Mutations in a minibinder against a DUF7674 domain-containing protein

A tryptophan, set beside a phenylalanine on a helix, marked the binding site on this DUF7674 domain-containing protein from Actinomycetes. The site also held aliphatic side chains and many acidic residues. All structures, and the effect of every sequence change, were computed rather than measured.

Target sequence: MITADEVMRLLLVAAPSSAGIWDESGSDPTDDVEDRLHYVDASAFARHLVGQLQAGATGELSAAFDAIERLHLEGDDGVRELATIGYLEGLQSAASRAGVEASEIEAYLGPESLRWWRGLDVFWSGGAPVVRPQD

Starting binder sequence: MTEEEIRELIERYAGGNPKMLEKLFEEVEKGDNARAMLIYILRQIEKRKKRKDEKSRKIIKVLEALLERILERNGWSEDDLRKLNLFDPV

Folding the sequences together gives this model.
């Protein structure tokens, strides 16, 4: 199973251009507030991928989205939640802000990621009380 | 609560290492991932409520101020908060 501590490395391997994002992710695990700011990292990574898509710099995108698919398939409970509520949610928000069509992101999503992406859409539209994977 | 008041709370209650709370506040102020920040903050409040010391209570006050900030900026209510349910990974 992929643990939260492994996520940064997996995404950096998939998308080396993201190296600058991760400088802030090494927060002290003994801090009373937070061991790690995983959701802040996810938001920043999502903005990075959307920026690459906007710029036509698509060389890393398939590998990055395959890594996110691995988080859904191989992650522990916390990592699977992070993949959906952090990374996919971040992608939906970043795409909306940038004026990027959702279908452009959807084209890169693996099968499990796509089920959760649709689940987010249903949840935010008021169609479900919790985020569920949607076939 | 105002942005200045929240920064003062962070300085006072972060226990000498405000870095994590400051980063969280900066992300909240960007406002481009409000839904994820809201869920994260709610989980952090719940996690820290299980601890029974004064330091945890102070951090919860900061987290609650950030929560209110997100709700205000997005025009969300307590009813909207109930709809932002915790993700169930199973």
């Amino acid at each position: 199973m992929i643990t939260a501590d492994e996520v940064m490395r997996l995404l950096l391997v998939a998308a080396p251009s993201s190296a600058g994002i991760w400088d802030e992710s090494g927060s002290d695990p003994t801090d009373d507030v937070e061991d790690r700011l995983h959701y802040v990292d996810a938001s920043a990574f999502a903005r990075h991928l959307v920026g690459q898509l906007q710029a036509g710099a698509t060389g890393e995108l398939s590998a990055a989205f395959d890594a996110i698919e691995r988080l859904h398939l191989e992650g522990d409970d916390g990592v699977r939640e992070l993949a959906t509520i952090g990374y996919l949610e971040g992608l939906q928000s970043a795409a909306s802000r940038a004026g990027v069509e959702a279908s452009e992101i959807e084209a890169y999503l693996g099968p499990e990621s796509l089920r959760w992406w649709r689940g987010l859409d249903v949840f935010w539209s008021g169609g479900a009380p919790v985020v569920r994977p949607q076939d | 609560m105002t942005e200045e008041e929240i920064r003062e709370l962070i300085e006072r209650y972060a226990g000498g290492n405000p870095k994590m709370l400051e980063k969280l506040f900066e992300e909240v102020e960007k406002g481009d991932n409000a839904r994820a920040m809201l869920i994260y903050i709610l989980r952090q409040i719940e996690k820290r409520k299980k601890r029974k010391d004064e330091k945890s209570r102070k951090i919860i006050k900061v987290l609650e101020a950030l929560l209110e900030r997100i709700l205000e900026r997005n025009g969300w209510s307590e009813d909207d908060l109930r709809k932002l349910n915790l993700f169930d990974p199973v």

The 90-residue binder met the target mainly through its second and third helices and its C-terminal region, reaching the tryptophan, target W124, with binder R35 and L84. Each candidate was made from, and compared with, the best design so far, called the working design. Mutations always refer to the binder.

Candidate 1 carried K23R/K30R in helix 2. Binder K23 had hydrogen-bonded to the backbone of target E24 and rested against target L37, while K30 lay near the like-charged target R47. The pair ranked better and became the working design. Binder R23 bonded to the backbone of target S25, and R30 lay against target R47 and made a backbone hydrogen bond with target R97. Arginine's longer reach may have helped at either position.

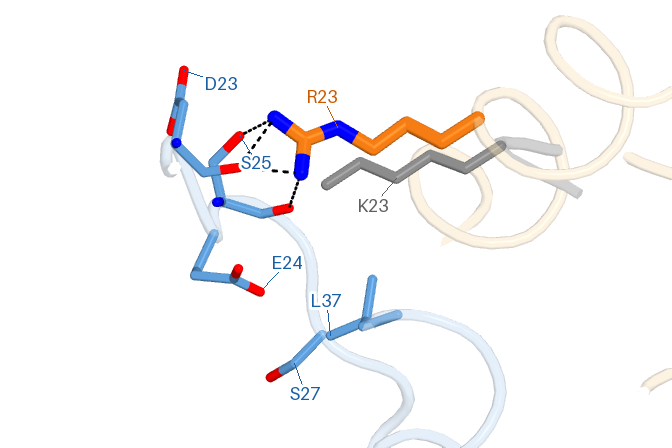
K23R near target E24, S25 and L37, with the old side chain in gray, the new one in orange and target residues in blue. Each close-up shows one of several predicted models, with close polar atoms joined by dashes; the text goes by what most predictions agree on, which may be fewer bonds.

Candidate 2 combined M20F/R23W/L24V/L86V. In helix 2, M20 had touched target V33 and L37, R23 had bonded to the target S25 backbone, and L24 had grazed target V40; loop residue L86 lay on target F123 and V130. It ranked worse and was discarded. No reliable binding arrangement emerged, so the contacts offered no explanation.

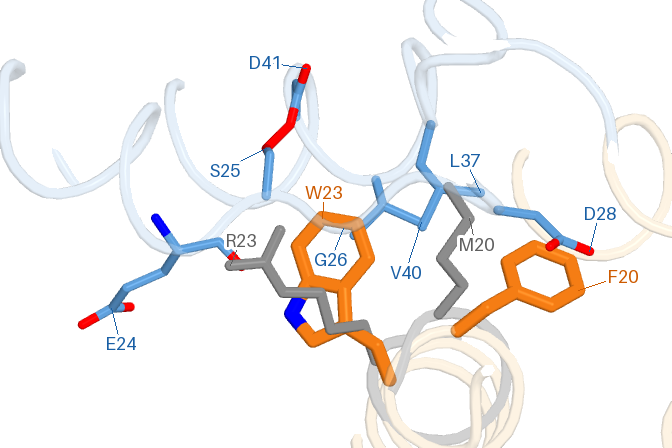
R23W and M20F near target E24, S25, G26 and L37.

Candidate 3 introduced R23H/N33L/R35G/L86N. Besides changing positions 23 and 86, it replaced loop residue N33, which hydrogen-bonded to target S43 and the G86 backbone, and helix 3 residue R35, which paired with target E89 and lay against target F123 and W124. A large predicted loss ruled it out. The binder could not be placed with confidence, perhaps because so many interactions were disturbed together.

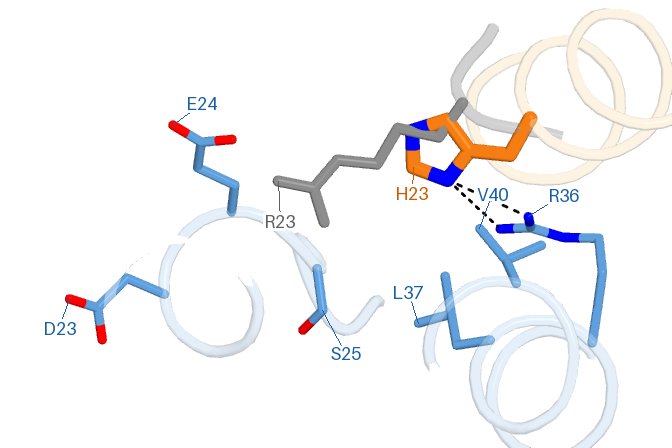
R23H near target E24, S25 and L37.

Candidate 4, A36S/Y40F, altered two helix 3 residues that both touched target Y39. It was expected to be a weaker binder and was not kept. Binder S36 bonded to the backbone of target I85 and touched target E89, and F40 met target L37 and Y39, but binder N33 lost its bond to target G86. The added hydroxyl may have disturbed that neighboring contact, although the removed one could also have mattered.

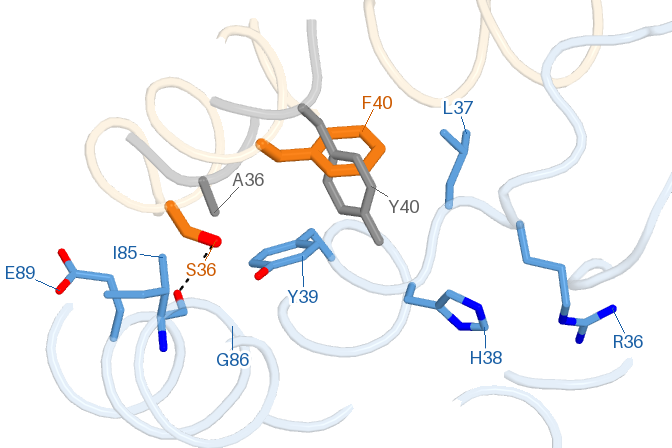
Y40F and A36S near target L37, Y39, I85 and E89.

In candidate 5, M20P/M37T replaced methionines that lay against target V33 and L37 (position 20) and target Y39 and V40 (position 37). The combination was computed to be unfavorable and was dropped. Binder P20 touched only target S27, and T37 had no persistent partner. Reduced nonpolar contact or the poor helix-forming tendency of the new residues could have been responsible.

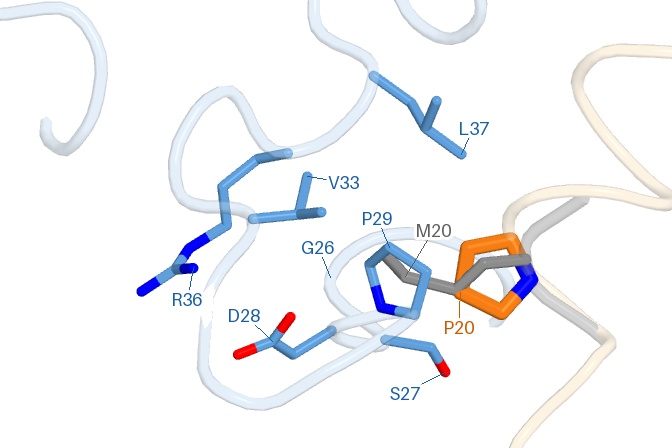
M20P near target S27, V33 and L37.

Candidate 6 made the single loop mutation N33P, at the asparagine that bonded to target S43 and G86. It ranked worse, leaving the working design unchanged. Proline still touched target S43 but made neither hydrogen bond, and the adjacent binder D32 lost its salt bridge to target R47. This loop appeared to need a side chain capable of hydrogen bonding, a less constrained backbone, or both.

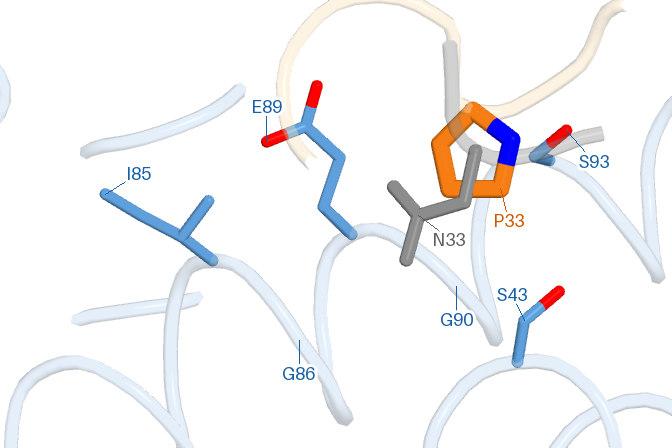
N33P near target S43, G86 and E89.

Candidate 7 tested M20E alone, at the methionine touching target V33 and L37. The result was a predicted loss, and methionine stayed. Glutamate kept only the contact with target L37, and binder R30 and N33 lost their bonds to target R97 and G86, respectively. A negative charge probably suited this region poorly, given nearby target acids such as E24 and D31.

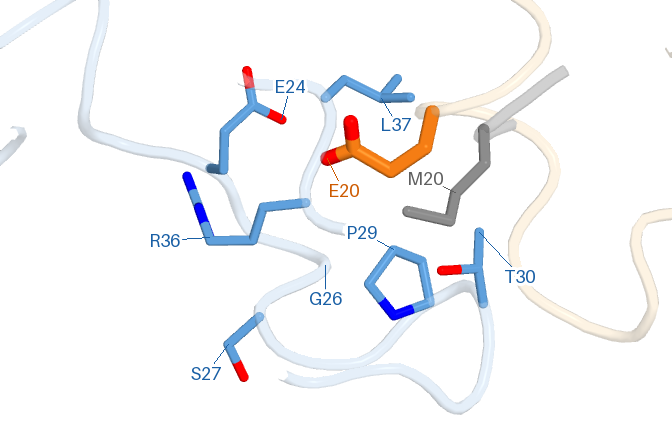
M20E near target E24, S27 and L37.

Candidate 8 carried R35H, replacing the helix 3 arginine that formed a salt bridge with target E89 and contacted target F123 and W124. It ranked far better and became the working design. Histidine hydrogen-bonded to target E89, retained the contact with target W124 and added one with target I85. Binder N33 and A36 also reached target I85, and binder L84 met target F123. The compact ring seemed to let the surrounding surfaces fit more closely while still offering the glutamate a polar partner.

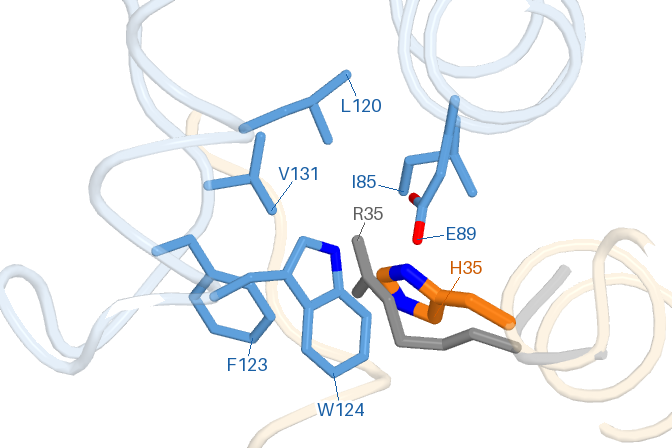
R35H near target I85, E89, F123 and W124.

In candidate 9, R48K changed a helix 3 residue that only brushed target D31. The ranking was essentially unchanged, and arginine was retained. Lysine bonded to the backbone of target D32, while binder K47 lost a salt bridge to target E34. These changes may have offset each other at an acidic edge that accepted either basic residue.

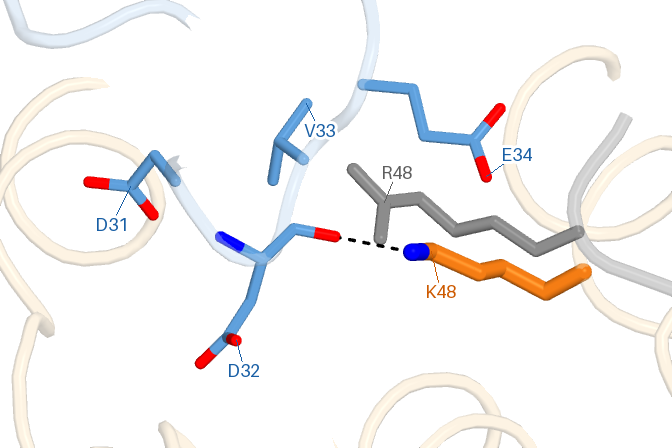
R48K near target D31, D32 and E34.

Candidate 10, E27K, reversed the charge of a helix 2 residue that rested on target V40 and formed a salt bridge with target R47. It was expected to be a much weaker binder and was rejected. Lysine kept the valine contact but not the salt bridge, and binder R30 also lost contact with target R47. Replacing attraction with repulsion beside that arginine was the likely cause.

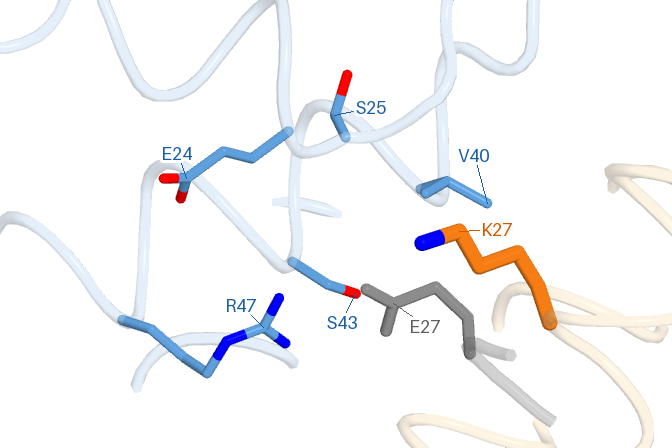
E27K near target V40, S43 and R47.

Candidate 11 paired L84A/F87Y. Binder L84, in helix 5, had lain on target F123 and W124, and loop residue F87 sat among target R80, E81, T84, I85, W116 and V131. The pair was computed to be strongly unfavorable and was set aside. Alanine made no lasting contact, tyrosine no longer touched target R80 or V131, and binder P89 lost its backbone bond to target R80. Lost hydrophobic contact and a poorly accommodated hydroxyl were both plausible causes.

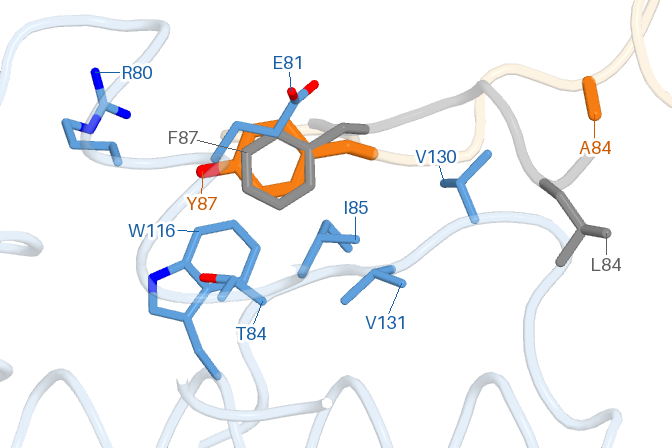
F87Y and L84A near target R80, I85, W116 and V131.

Candidate 12 carried K47R/K55N. Binder K47, in helix 3, had formed a salt bridge with target E34, whereas K55, in helix 4, had no regular partner. A predicted gain made this the working design. Binder R47 formed salt bridges with target D32, E34 and D35, and N55 remained off the interface. The broad guanidinium group plausibly suited the acidic cluster, although K47R was not tested alone.

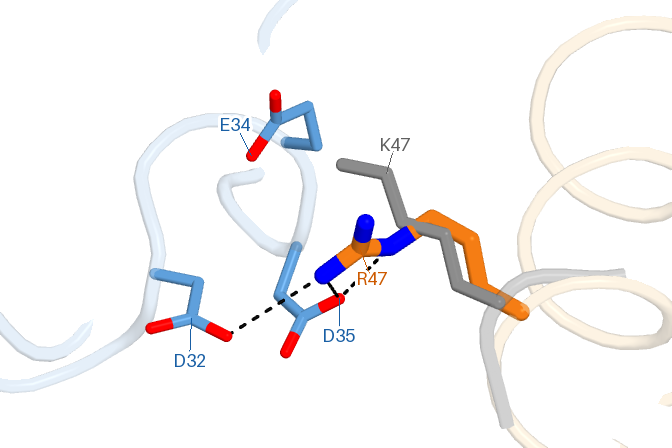
K47R near target D32, E34 and D35.

Candidate 13, E27Y/R51D, replaced the glutamate paired with target R47 and a helix 3 arginine paired with target D32 and D35. It ranked far worse and was discarded. Tyrosine touched target V40 and S43 and hydrogen-bonded to target R47, but the aspartate found no stable partner. Salt bridges were lost at both positions, and an acid now faced the acidic cluster; either change could have been costly.

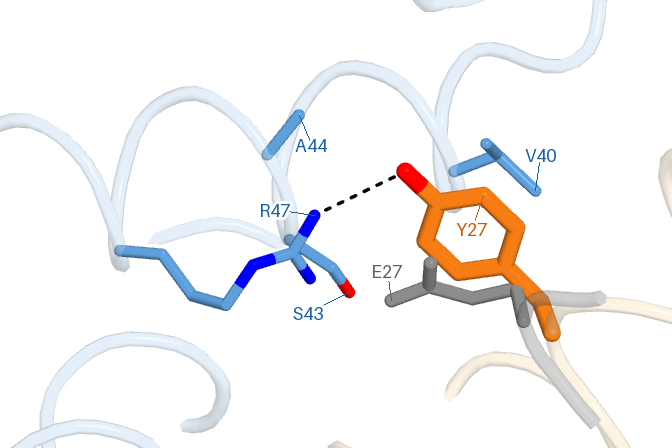
E27Y near target V40, S43 and R47.

Candidate 14 made the reversion H35R, at the histidine contacting target I85, E89 and W124. The predicted loss was large, so histidine stayed. Arginine regained its salt bridge to target E89 and touched target F123 and W124, but left target I85. Binder I39, Y40 and W76 lost contact with target Y39, R36 and W124, respectively. As in candidate 8, fit appeared to outweigh charge pairing here.

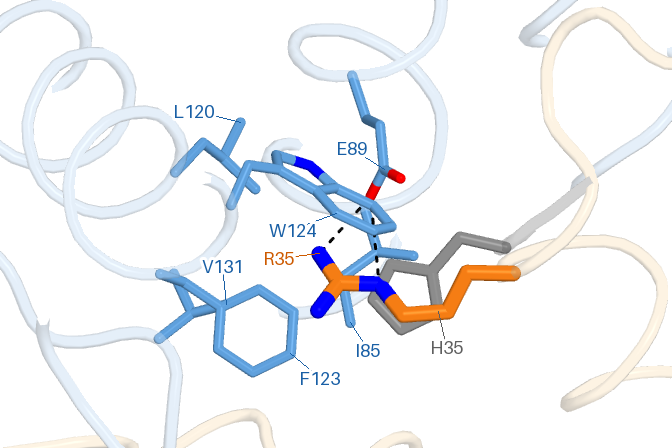
H35R near target I85, E89, F123 and W124.

Candidate 15 tested N55R at the helix 4 position that lacked a target partner. It ranked about the same and was not adopted. Arginine made no consistent contact either, suggesting that this position mattered little and that K47R had been the more influential mutation in candidate 12.

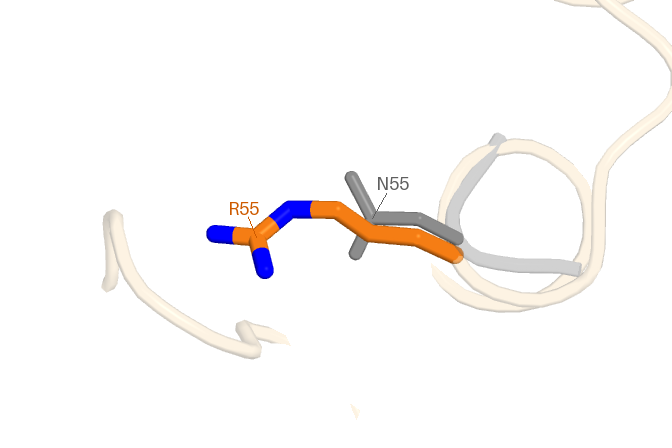
N55R, with no target residue close enough to be drawn.

Candidate 16 combined R23L/Q44F/R48E/P89G. Binder R23 had lightly touched target E24, G26, L37 and V40. In helix 3, Q44 had hydrogen-bonded to target D35 and the E34 backbone, and R48 had brushed target D35; loop residue P89 made a backbone bond with target R80. The set was computed to be unfavorable and was dropped. Leucine met target L37 and glycine kept the backbone bond, but binder F44 and E48 had no lasting contacts. Losing hydrogen-bond donors and positive charge beside the acidic cluster may have contributed.

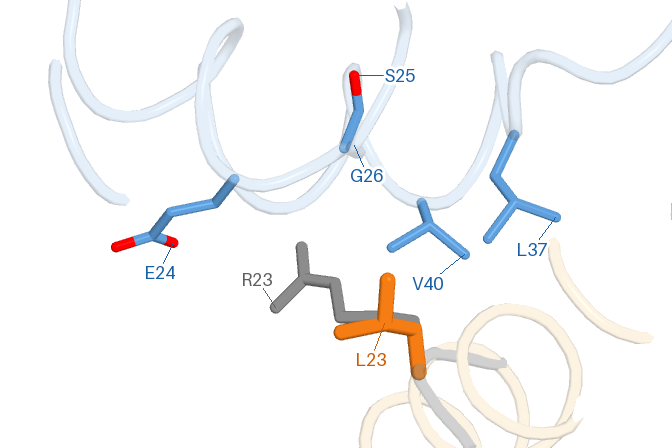
R23L near target E24, G26, L37 and V40.

Candidate 17 introduced E5R/M20R/L86A/P89N. Binder E5, in helix 1, was off the interface, M20 touched target L37, L86 touched target V130, and P89 had its backbone bond with target R80. It was expected to be a stronger binder and became the working design. Binder R20 kept the leucine contact and added a salt bridge to target D31, while N89 hydrogen-bonded to target R80 and the D77 backbone. Binder A86 still touched target V130, and R5 stayed out of contact. The new polar interactions may have outweighed losses elsewhere, including the salt bridge from binder R47 to target D35, but no mutation was isolated.

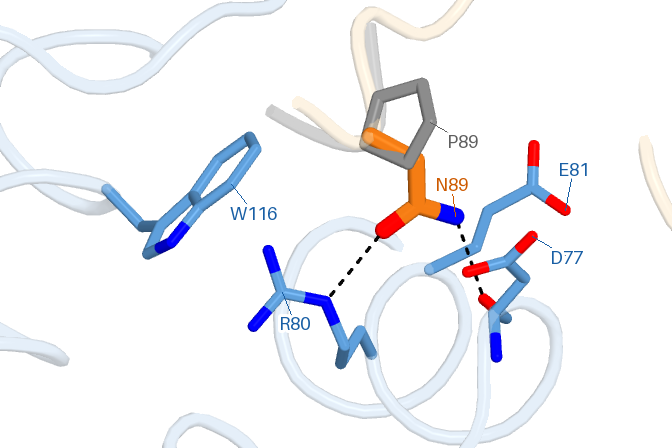
P89N near target D77, R80, E81 and W116.

Candidate 18 carried R23L/E27W/N33Y/K83L. Binder R23 had bonded to the target E24 backbone, E27 had met target V40 and R47, N33 had bonded to target S43 and G86, and K83, in helix 5, had grazed target F123 and P129. It ranked far worse and was rejected. Binder L23 lost contact, and L83 remained marginal. Binder W27 lay on target Y39 and V40, and Y33 on target S43 and G90, without the former polar bonds. The bulky rings may also have pushed helix 3 away, since binder M37 and I39 no longer touched target Y39.

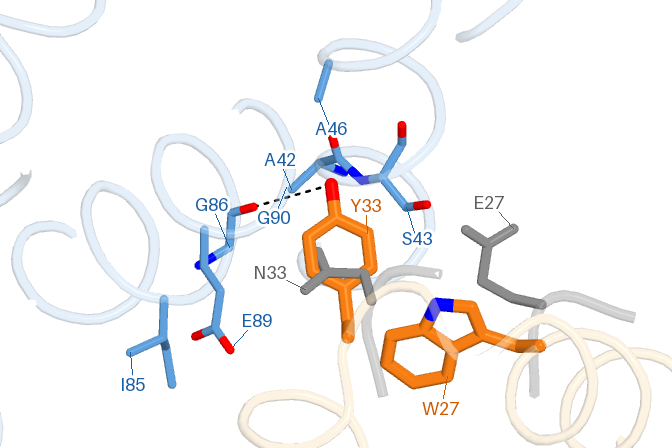
N33Y and E27W near target S43, G86 and G90.

Candidate 19 combined R23K/A36G/M37N/K50R. Binder R23 had bonded to the target E24 backbone. In helix 3, A36 had touched target Y39 and I85, M37 had touched target Y39 and V40, and K50 had no regular partner. The predicted effect was neutral, and the working design stood. Binder K23 lay against target G26 and L37, G36 and N37 made only faint contacts, and R50 remained unpaired. New contacts from binder N33 to target I85, E89 and G90 may have compensated, although its bond to target S43 was lost.

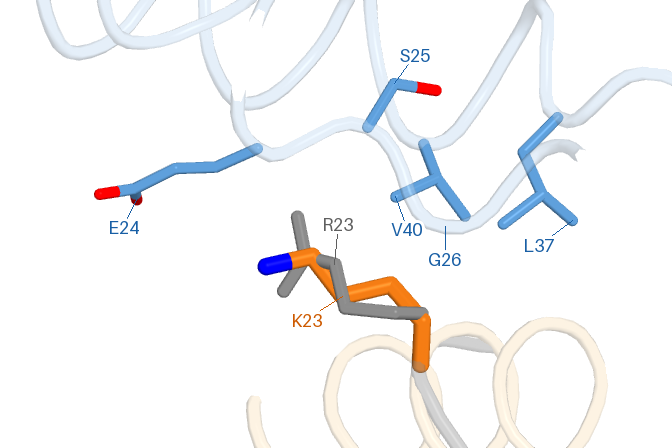
R23K near target E24, G26 and L37.

The best design overall was candidate 17, which carried E5R/M20R/K23R/K30R/R35H/K47R/K55N/L86A/P89N. It ranked far better than the start, and its interface was predicted with confidence.

Final binder sequence: MTEERIRELIERYAGGNPKRLERLFEEVERGDNAHAMLIYILRQIERRKKRKDENSRKIIKVLEALLERILERNGWSEDDLRKLNAFDNV

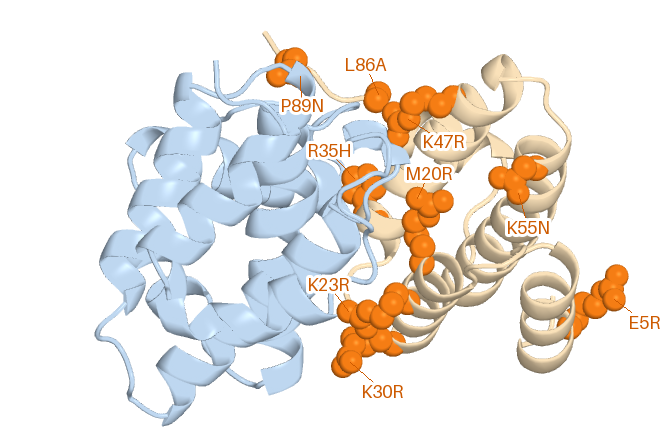
The whole final complex, with the target in pale blue, the binder in pale orange and side chains that differ from the start as orange spheres.

The predictions most clearly favored histidine over arginine at binder position 35, where a compact ring fitted against target I85 and W124 and hydrogen-bonded to target E89. They also favored an acid at position 27, opposite target R47, and asparagine at position 33, beside target S43 and G86. Leucine at 84 and phenylalanine at 87, tested only together, supplied hydrophobic contact with target F123 and W124 and with the pocket around target I85, W116 and V131.

The acidic stretch from target D31 to D35 appeared to prefer basic residues at binder positions 20, 47 and 51 and a hydrogen-bond donor at 44, while a basic residue at 23 and asparagine at 89 accompanied gains. That evidence came largely from combined mutations. Position 55 was tolerant, position 48 accepted lysine or arginine, and the contacts at 36 and 37 could be reduced in one combination without predicted cost. The predictions argued against lysine at 27, glutamate at 20 and proline at 33, and against combinations that put aromatics at 27 or 33, placed acids opposite the acidic stretch, or disturbed the hydrophobic pair at 84 and 87.